The target was cytochrome b562, a small helical protein, from an unclassified Catenovulum. The site was a helical surface rich in glutamate, interspersed with lysines and uncharged side chains.

Target sequence, possibly a single domain: MKKILLASLLSATFLAGCSQPDPLHDAMESMGNNFKALKKAESIDEKKNILKQFKQQLDVAKMQKIRPEDQETFDEGMEKLVNQVNLVIAQVEAGQVENLQMQLKKLGEIRKEYHELLEVK

Starting antibody Fv: VH: DVQLKQSGSSLVQPSQSLSVTCTVSGFSLTDYRVHWVRQSPGKGLEWLGVIYSGGIKYYNAAFISRLSITKDNSKSQVFFKMNSLQARDTAIYYCARMPSFAPNRDLEDYWGQGTSVTVSS VL: DIQVTQTPSSLSASLGGKVTITCKTSQDPFAFIAWYQHKPGKGPRLLIHYGFLLAPGIPSRFSGSGSGRDYSFSISNLEPEDIATYYCLQYDRYSTFGGGTKLEIK

A model of the two together, with the target as the first chain:
């Protein structure tokens, strides 16, 4: 279902003059914002919705091409995040909340580690 | 099919260097990292280091002062060099493609046949 | 580097029995724990990755579990071919094997 994304890219031509996107920086920043929201969320349904937003951003981000020497490190970080967020979503959907905070901490630690390794600003 | 083929056995004098070449087939060194592991009678399996597809290297801290891993992508070869060998370095040395971080991927490990190294006076 | 303590160093058990091996890490490995089987004259063989996922072709009588810094590996319904040395591996950019557990079957 990529047709809507192509149409969105074409629509951007009316607002030329914005800075070029930095997909690595944008992905890391978006995930950081989701973690801030996740800390404030109190209900399981709120946490589930934020995690699904995080997953959507992650799915877009993992398709990005970056410098060849960094690509495996980037892909590794994205795969760790995809695997962890899928596990957390499945836990939340099953109503299993005993380990949720530990699993969210793991997700944040993966993101922080790869942000530092890639020196993304 | 994926294969890693190593140079043969070595008899090494104390304080000399070990060099092992790992020639890979069935995958590209621009897509996958390669690990080095040894098996010794006294210590079992020890992880020695890794070279990433982009060329970044990580070494076991106990070996970092005498270990060098390099590669030639066009020849599909990874080069392992360890200096200042002593009797305790007698072991079988392996190159390997080890599992990825993705839990739902088909993740077989692949090992070279091993290079038997004897350090004797 | 993360330190990995594997216990016990050796086990003896009966055919059809069950054994459990533990692996403790100095830091949280985030479930990046693998379990390997190693037999003399053969290369290592991956059994379990990601703490609990069976590698392709590995029977379900092998299992892994754990959380935080404490991980366990079990073999149920022990068979003669299970005689081997077993290793945990914490894997990342830097990786560390446990000290190994030699399994013997009476």
């Amino acid at each position: 279902m990529k047709k809507i994304l192509l149409a969105s890219l074409l629509s951007a031509t009316f607002l030329a003059g914005c800075s070029q996107p930095d997909p690595l920086h944008d992905a890391m920043e978006s995930m950081g914002n989701n973690f801030k929201a996740l800390k404030k969320a109190e209900s399981i349904d709120e946490k589930k919705n934020i995690l699904k937003q995080f997953k959507q951003q992650l799915d877009v981000a993992k398709m990005q091409k970056i410098r060849p020497e960094d690509q495996e490190t980037f892909d590794e970080g994205m795969e760790k995040l995809v695997n962890q967020v899928n596990l957390v979503i499945a836990q939340v959907e099953a109503g299993q909340v005993e380990n949720l905070q530990m699993q969210l901490k793991k997700l944040g630690e993966i993101r922080k580690e790869y942000h530092e390794l890639l020196e993304v600003k | 099919d994926v294969q890693l083929k190593q140079s043969g056995s070595s008899l090494v004098q104390p304080s000399q260097s070990l060099s092992v070449t790992c020639t890979v087939s069935g995958f590209s060194l621009t897509d996958y990292r390669v690990h080095w592991v040894r098996q010794s009678p006294g210590k079992g399996l020890e992880w020695l280091g890794v070279i990433y597809s982009g060329g970044i290297k990580y070494y076991n801290a106990a070996f970092i002062s005498r270990l060098s891993i390099t590669k030639d992508n066009s020849k599909s070869q990874v080069f392992f060099k360890m200096n200042s060998l002593q009797a305790r370095d007698t072991a079988i040395y392996y190159c390997a493609r080890m599992p990825s971080f993705a839990p739902n991927r088909d993740l077989e490990d692949y090992w070279g046949q091993g290079t038997s190294v004897t350090v004797s006076s | 580097d993360i330190q990995v303590t594997q216990t016990p160093s050796s086990l003896s058990a009966s055919l059809g029995g069950k054994v459990t091996i533990t692996c403790k890490t100095s830091q949280d490995p985030f479930a990046f724990i693998a379990w390997y089987q190693h037999k003399p004259g053969k290369g290592p063989r991956l059994l379990i990755h990601y703490g609990f996922l069976l590698a392709p072709g590995i029977p379900s009588r092998f299992s892994g579990s754990g959380s935080g810094r404490d991980y366990s590996f079990s073999i149920s319904n022990l068979e003669p071919e299970d005689i081997a040395t077993y290793y945990c591996l914490q894997y990342d950019r830097y990786s560390t094997f446990g000290g190994g557990t030699k399994l013997e079957i009476k």

All structures and binding effects were computed, not measured. Numbering is sequential along each chain. Antibody residues are marked heavy or light, and all others belong to the target. Each round mutated the template, the best design up to that point.

Initially, heavy Arg33, Tyr52 and Ser53 gathered around Glu72 and Glu76, while heavy Phe101 lay against Glu76 and Lys80. Light Phe32 and Asp92 also met Lys80, and light Arg93 paired with Glu113.

Round 1 introduced heavy Ile56Lys/Pro103Ile, and predicted binding improved. In CDR-H2, isoleucine had only grazed Glu69 and Thr73, whereas lysine formed a salt bridge with Asp70. In CDR-H3, heavy Ile103 touched Asn83 more lightly than proline had. The lysine suited the acidic surface, but neither mutation was isolated. Both entered the template.

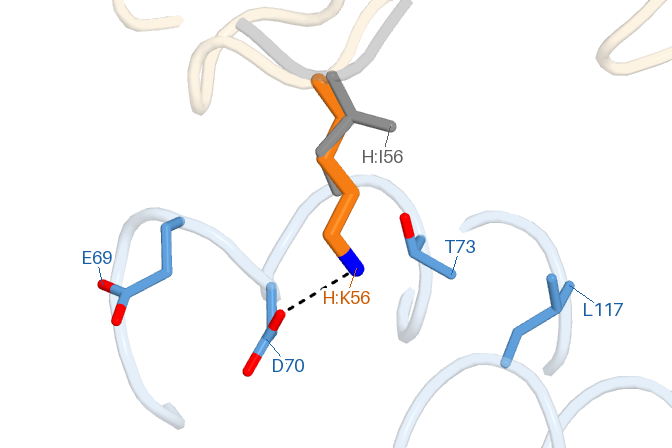
Heavy Ile56Lys beside Glu69, Asp70 and Thr73, with the old side chain gray, the new one orange and target residues blue. These views use one predicted model apiece and draw its polar contacts as dashes; the text counts only contacts that most of the models share.

In round 2, heavy Ser100Thr/Ala102Lys/Asn104Asp was predicted to bind better and was carried forward. Heavy Lys102 rested on Glu79 as alanine had, the other two positions made no lasting contact, and light Arg93 lost a salt bridge to Glu76. The contacts did not explain the gain.

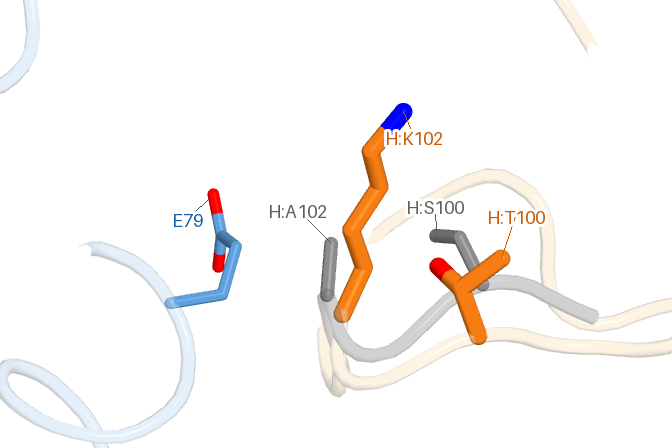
Heavy Ala102Lys and Ser100Thr near Glu79.

Round 3 combined heavy Phe101His/Arg105Gln with light Arg93Tyr, and predicted binding was greatly reduced. Histidine kept phenylalanine's contacts and added a hydrogen bond to Glu76. However, glutamine gave up heavy Arg105's salt bridge to Glu79, and tyrosine traded the Glu113 bridge for packing on Thr73 and Glu76. Removing positive charge from this acidic interface probably outweighed the additions.

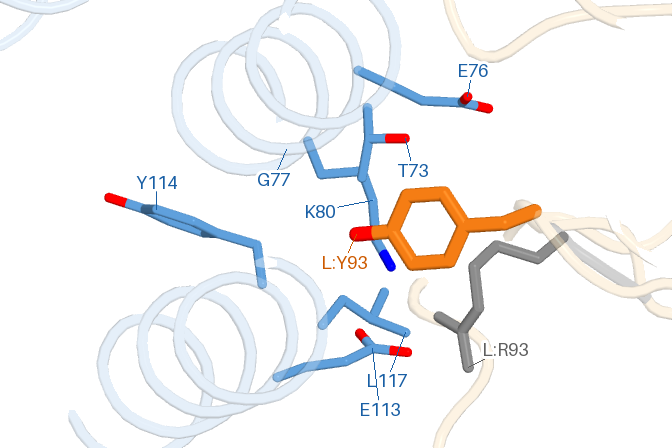
Light Arg93Tyr among Thr73, Glu76, Glu113 and Leu117.

Heavy Lys102Asn with light Phe32Glu/Arg93Phe, in round 4, was far inferior by the score. No reliable complex emerged, so the new contacts were unknown. The mutations removed the ring against Lys80 and the positive charges beside Glu79 and Glu113, plausibly making the antibody too acidic for this site.

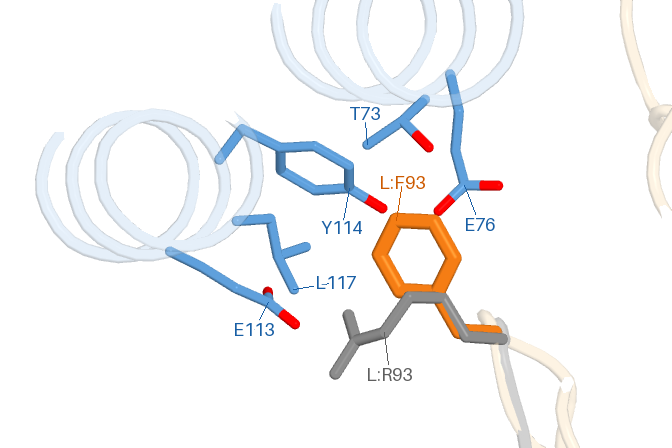
Light Arg93Phe laid onto the template's pose, near Glu113 and Leu117.

Round 5 tested heavy Lys56Ile/Met98Leu and left predicted binding essentially unchanged. The restored isoleucine lost the Asp70 salt bridge and only brushed the target, while neither residue at heavy 98 made steady contact. The bridge therefore seemed dispensable, unless leucine compensated indirectly. The template kept its lysine and methionine.

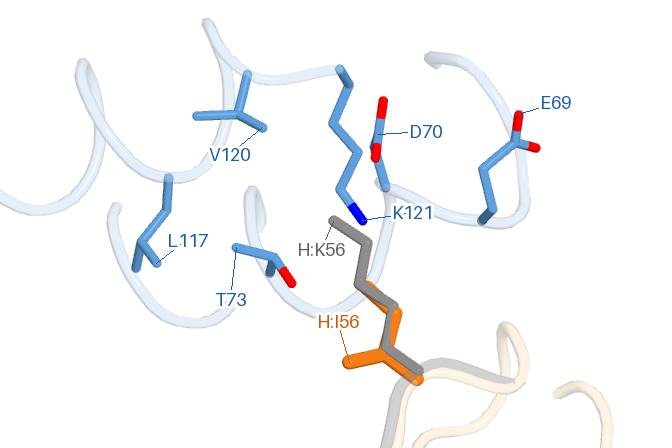
Heavy Lys56Ile near Glu69, Asp70, Thr73 and Lys121.

With heavy Ile103Pro and light Phe30Asn, round 6 was predicted to bind worse. The template's isoleucine had settled against Asn83 and its phenylalanine against Lys106, but the smaller replacements hardly reached them. Heavy Phe101 also lost its backbone hydrogen bond to Asn83, and heavy Arg105 its Glu79 bridge. New bonds from light Arg93 to Glu76 and Tyr114 apparently could not compensate.

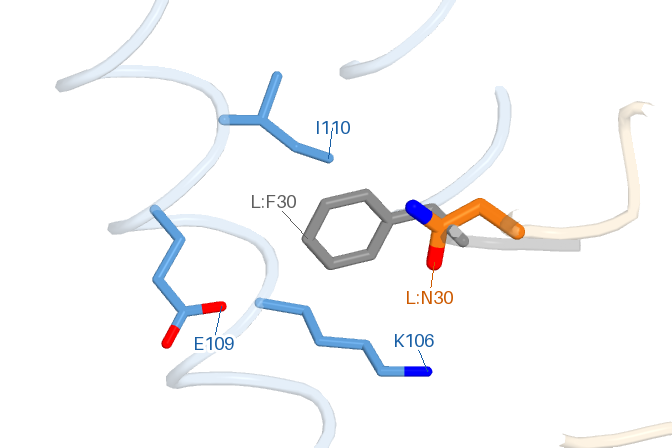
Light Phe30Asn beside Lys106, Glu109 and Ile110.

Round 7 paired heavy Ser53Asn/Arg105Lys with light Asp92Ser, and predicted binding was reduced. Asparagine retained the backbone bond to Glu72 but lost serine's side-chain bond. Heavy Lys105, although still positive, no longer held Glu79. Light Ser92 hydrogen-bonded to Lys80 in place of a salt bridge, removing a negative charge near Glu76 and Glu113. Any benefit from that exchange may have been masked by the heavy-chain losses.

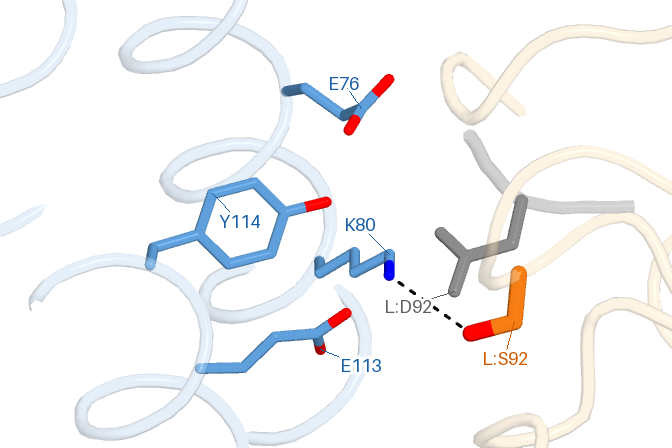
Light Asp92Ser among Glu76, Lys80 and Glu113.

In round 8, heavy Lys56Trp/Phe101Tyr/Lys102Pro was predicted to bind much worse. Tryptophan lay against Lys121 instead of pairing with Asp70. Tyrosine left phenylalanine's place on Glu76, Lys80 and Asn83 and joined proline at Glu79, where the heavy Arg105 bridge disappeared. The added hydroxyl or the rigid proline may have displaced CDR-H3.

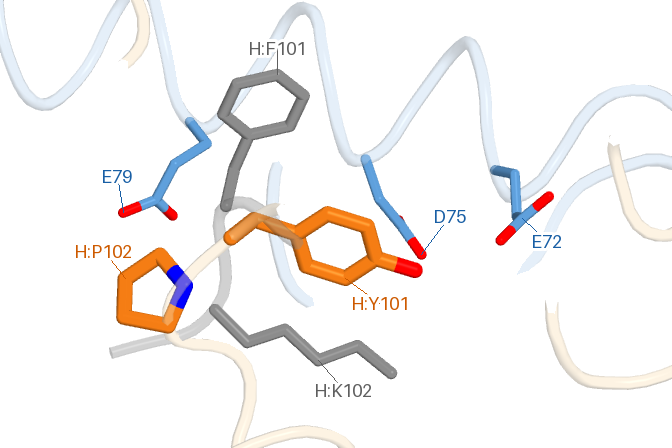
Heavy Phe101Tyr and Lys102Pro near Glu72, Asp75 and Glu79, with the old antibody laid onto the new pose.

Predicted binding was sharply reduced in round 9, by heavy Lys56Arg/Lys102Leu with light Phe32Ile. Arginine kept the Asp70 bridge and added a hydrogen bond to the Leu117 backbone, and isoleucine still contacted Lys80. Leucine, though, sat on Asp75 rather than Glu79, and the bonds from heavy Phe101 to Asn83 and heavy Arg105 to Glu79 were lost. A shifted CDR-H3 again seemed a likely cause.

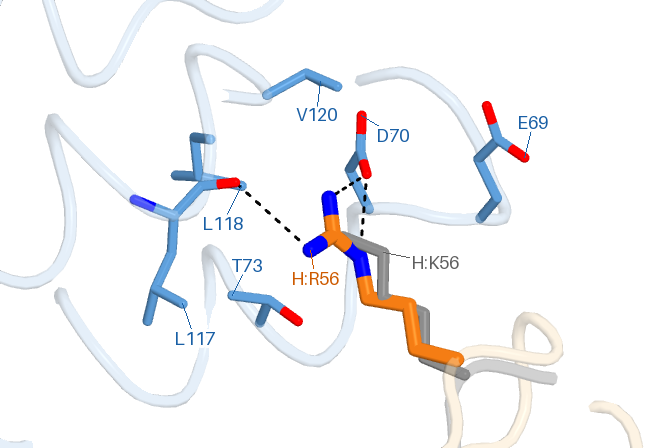
Heavy Lys56Arg near Asp70 and Leu117.

Round 10 brought heavy Arg33His/Gly54Tyr and light Arg93Ile, a variant far inferior by the score. It could not be placed on the target with confidence. The two arginines had bridged Glu72, Glu76 and Glu113, which mostly neutral histidine and nonpolar isoleucine were ill suited to do. Tyrosine also added bulk where glycine had skirted Pro68, Glu69 and Glu72.

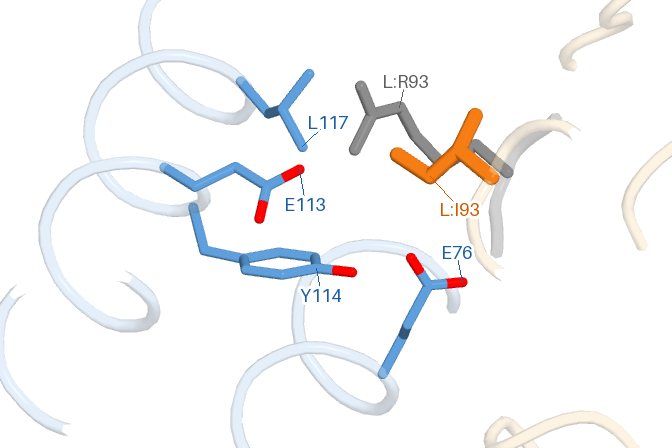
Light Arg93Ile laid onto the template's pose, near Glu76, Glu113 and Leu117.

Heavy Gly54Phe and light Asp28Tyr/Arg93Lys followed in round 11, and predicted binding fell steeply. Lysine preserved arginine's contacts with Glu113 and Leu117, and phenylalanine gained packing on Pro68 and Glu69. Tyrosine rested against Lys106, where aspartate had formed a salt bridge. Losing that bridge or glycine's backbone freedom could have mattered, but the contacts did not clearly account for so large a drop.

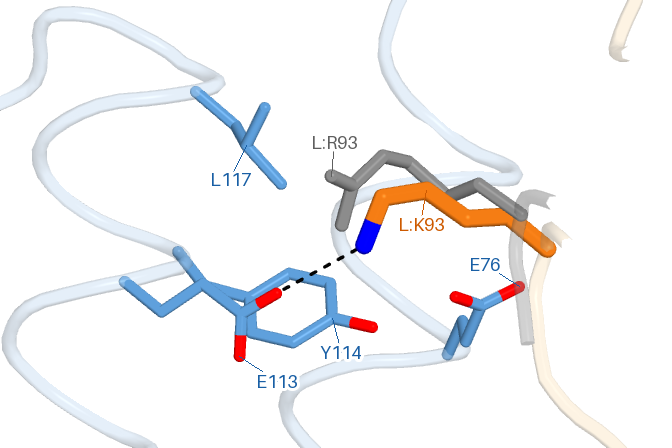
Light Arg93Lys beside Glu113 and Leu117.

For round 12, heavy Ser53Arg/Arg105Tyr with light Gly51Ser was predicted to bind worse. Heavy Arg53 replaced serine's side-chain hydrogen bond with salt bridges to Glu72 and Asp75, a good chemical match. Meanwhile, heavy Tyr105 abandoned Glu79, heavy Tyr52 lost its packing on Glu76, and light 51 remained out of contact. As in round 7, replacing heavy Arg105 may have hidden a useful mutation.

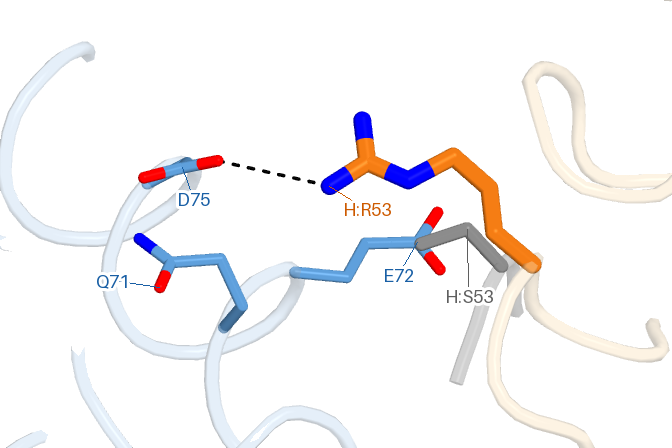
Heavy Ser53Arg near Gln71, Glu72 and Asp75.

Round 13, heavy Tyr52Met/Ser53Ile/Arg105Phe, reduced predicted binding severely. Methionine and isoleucine both lay against Glu72, but the hydroxyls that had bonded to Glu76 and Glu72 were gone. Phenylalanine did not replace the Glu79 bridge. Nonpolar side chains probably left these carboxylates short of partners.

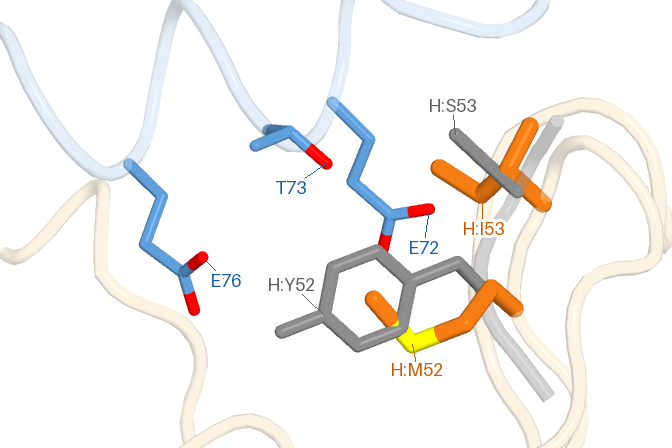
Heavy Tyr52Met and Ser53Ile beside Glu72, Thr73 and Glu76.

In round 14, heavy Arg33Tyr/Ser53Thr with light Asp28Glu was predicted to bind far worse, and no dependable pose was found. Threonine and glutamate retained the chemistry that had engaged Glu72 and Lys106. Suspicion thus fell mainly on the loss of heavy Arg33, whose bridges to Glu72 and Glu76 tyrosine could not reproduce.

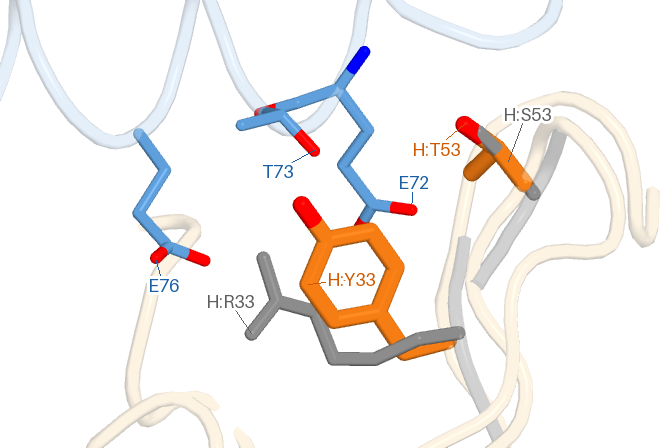
Heavy Arg33Tyr and Ser53Thr laid onto the template's pose, near Glu72 and Glu76.

Round 15 joined heavy Gly54Arg to light Phe32Glu/Arg93Val and proved greatly inferior by the score. The binding arrangement was again too uncertain to read. As in round 4, the ring on Lys80 and the charge at Glu113 were removed together, and a new arginine near Glu69 and Glu72 did not rescue the combination.

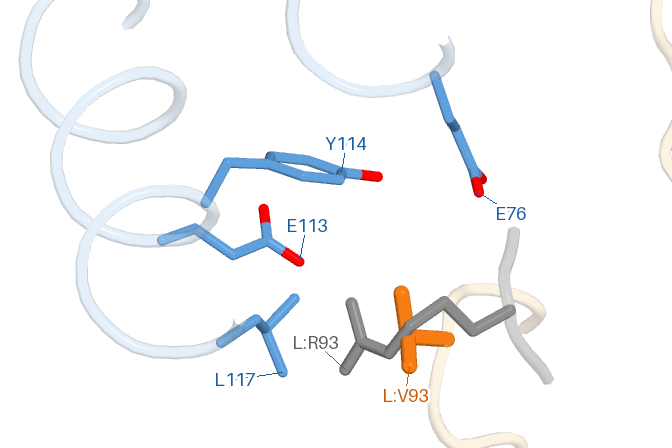
Light Arg93Val with Glu76, Glu113 and Leu117.

Round 16 combined heavy Ser53Arg with light Ala31Asn/Asp92Ser, and predicted binding improved. Heavy Arg53 again bridged Glu72 and Asp75, and heavy Gly54 gained a backbone bond to Glu72. Light Ser92 bonded to Lys80 without aspartate's likely repulsion from Glu76 and Glu113, while light Asn31 newly grazed Leu87. Heavy Lys56 exchanged Asp70 for the Glu69 backbone. Unlike rounds 7 and 12, this one retained heavy Arg105, which may explain the different result. All three mutations joined the template.

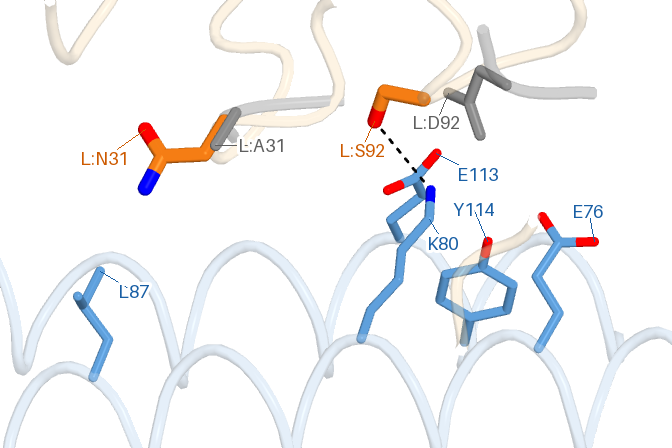
Light Asp92Ser and Ala31Asn with Glu76, Lys80, Leu87 and Glu113.

With heavy Gly54His and light Asp28Gln/Tyr50Glu, round 17 was predicted to bind much worse and yielded no trustworthy complex. The mutations altered the glycine bonded to Glu72, neutralized the partner of Lys106, and replaced a ring on Asn83 with an acid. Any of these could have contributed.

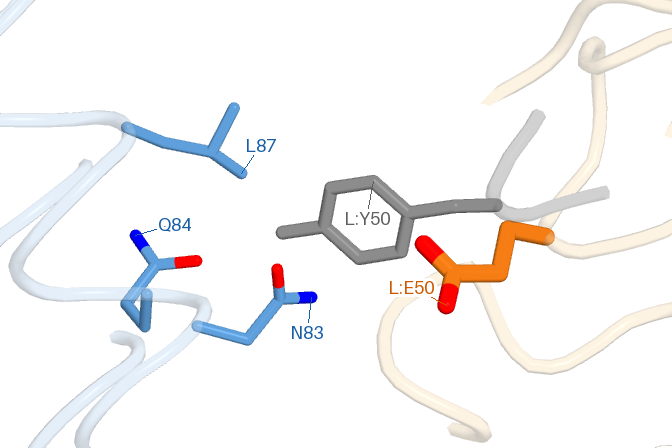
Light Tyr50Glu near Asn83, Gln84 and Leu87.

The best design was that of round 16, with a confidently modelled interface and far better predicted binding than the start. It carried heavy Ser53Arg/Ile56Lys/Ser100Thr/Ala102Lys/Pro103Ile/Asn104Asp and light Ala31Asn/Asp92Ser.

Final sequence: VH: DVQLKQSGSSLVQPSQSLSVTCTVSGFSLTDYRVHWVRQSPGKGLEWLGVIYRGGKKYYNAAFISRLSITKDNSKSQVFFKMNSLQARDTAIYYCARMPTFKIDRDLEDYWGQGTSVTVSS VL: DIQVTQTPSSLSASLGGKVTITCKTSQDPFNFIAWYQHKPGKGPRLLIHYGFLLAPGIPSRFSGSGSGRDYSFSISNLEPEDIATYYCLQYSRYSTFGGGTKLEIK

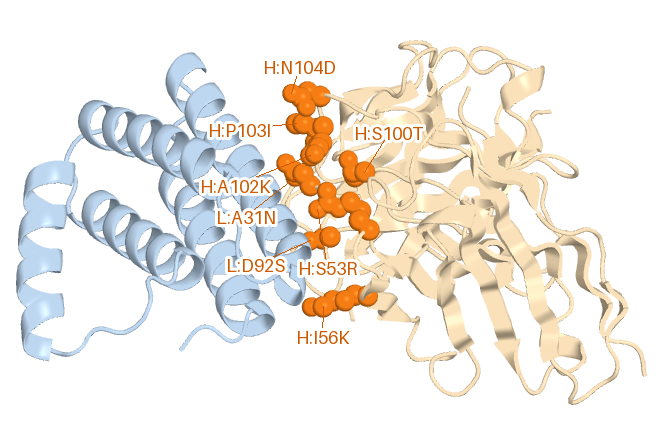
The final complex, with the target pale blue, the antibody pale orange and side chains differing from the start as orange spheres.

Because mutations always came in groups, the lessons for single positions remained inferences. Above all, the predictions favored positive and hydrogen-bonding partners for the target's acids: arginines at heavy 33 and 53 and tyrosine at heavy 52 for Glu72, Asp75 and Glu76, and arginine at light 93 for Glu113. They also favored keeping heavy Arg105, since every variant replacing it fared worse, although its Glu79 bridge was not among the final model's main contacts.

Around Lys80 and Asn83, the preferred arrangement used rings at heavy 101 and light 32 and 50, isoleucine at heavy 103, and a neutral serine at light 92. Lys106 was served by light Phe30 and Asp28, whereas a salt bridge to Asp70 appeared optional. The predictions disfavored combinations that put bulk at heavy Gly54, swapped interface rings for glutamate, displaced CDR-H3, or traded salt bridges and hydroxyl bonds for nonpolar packing.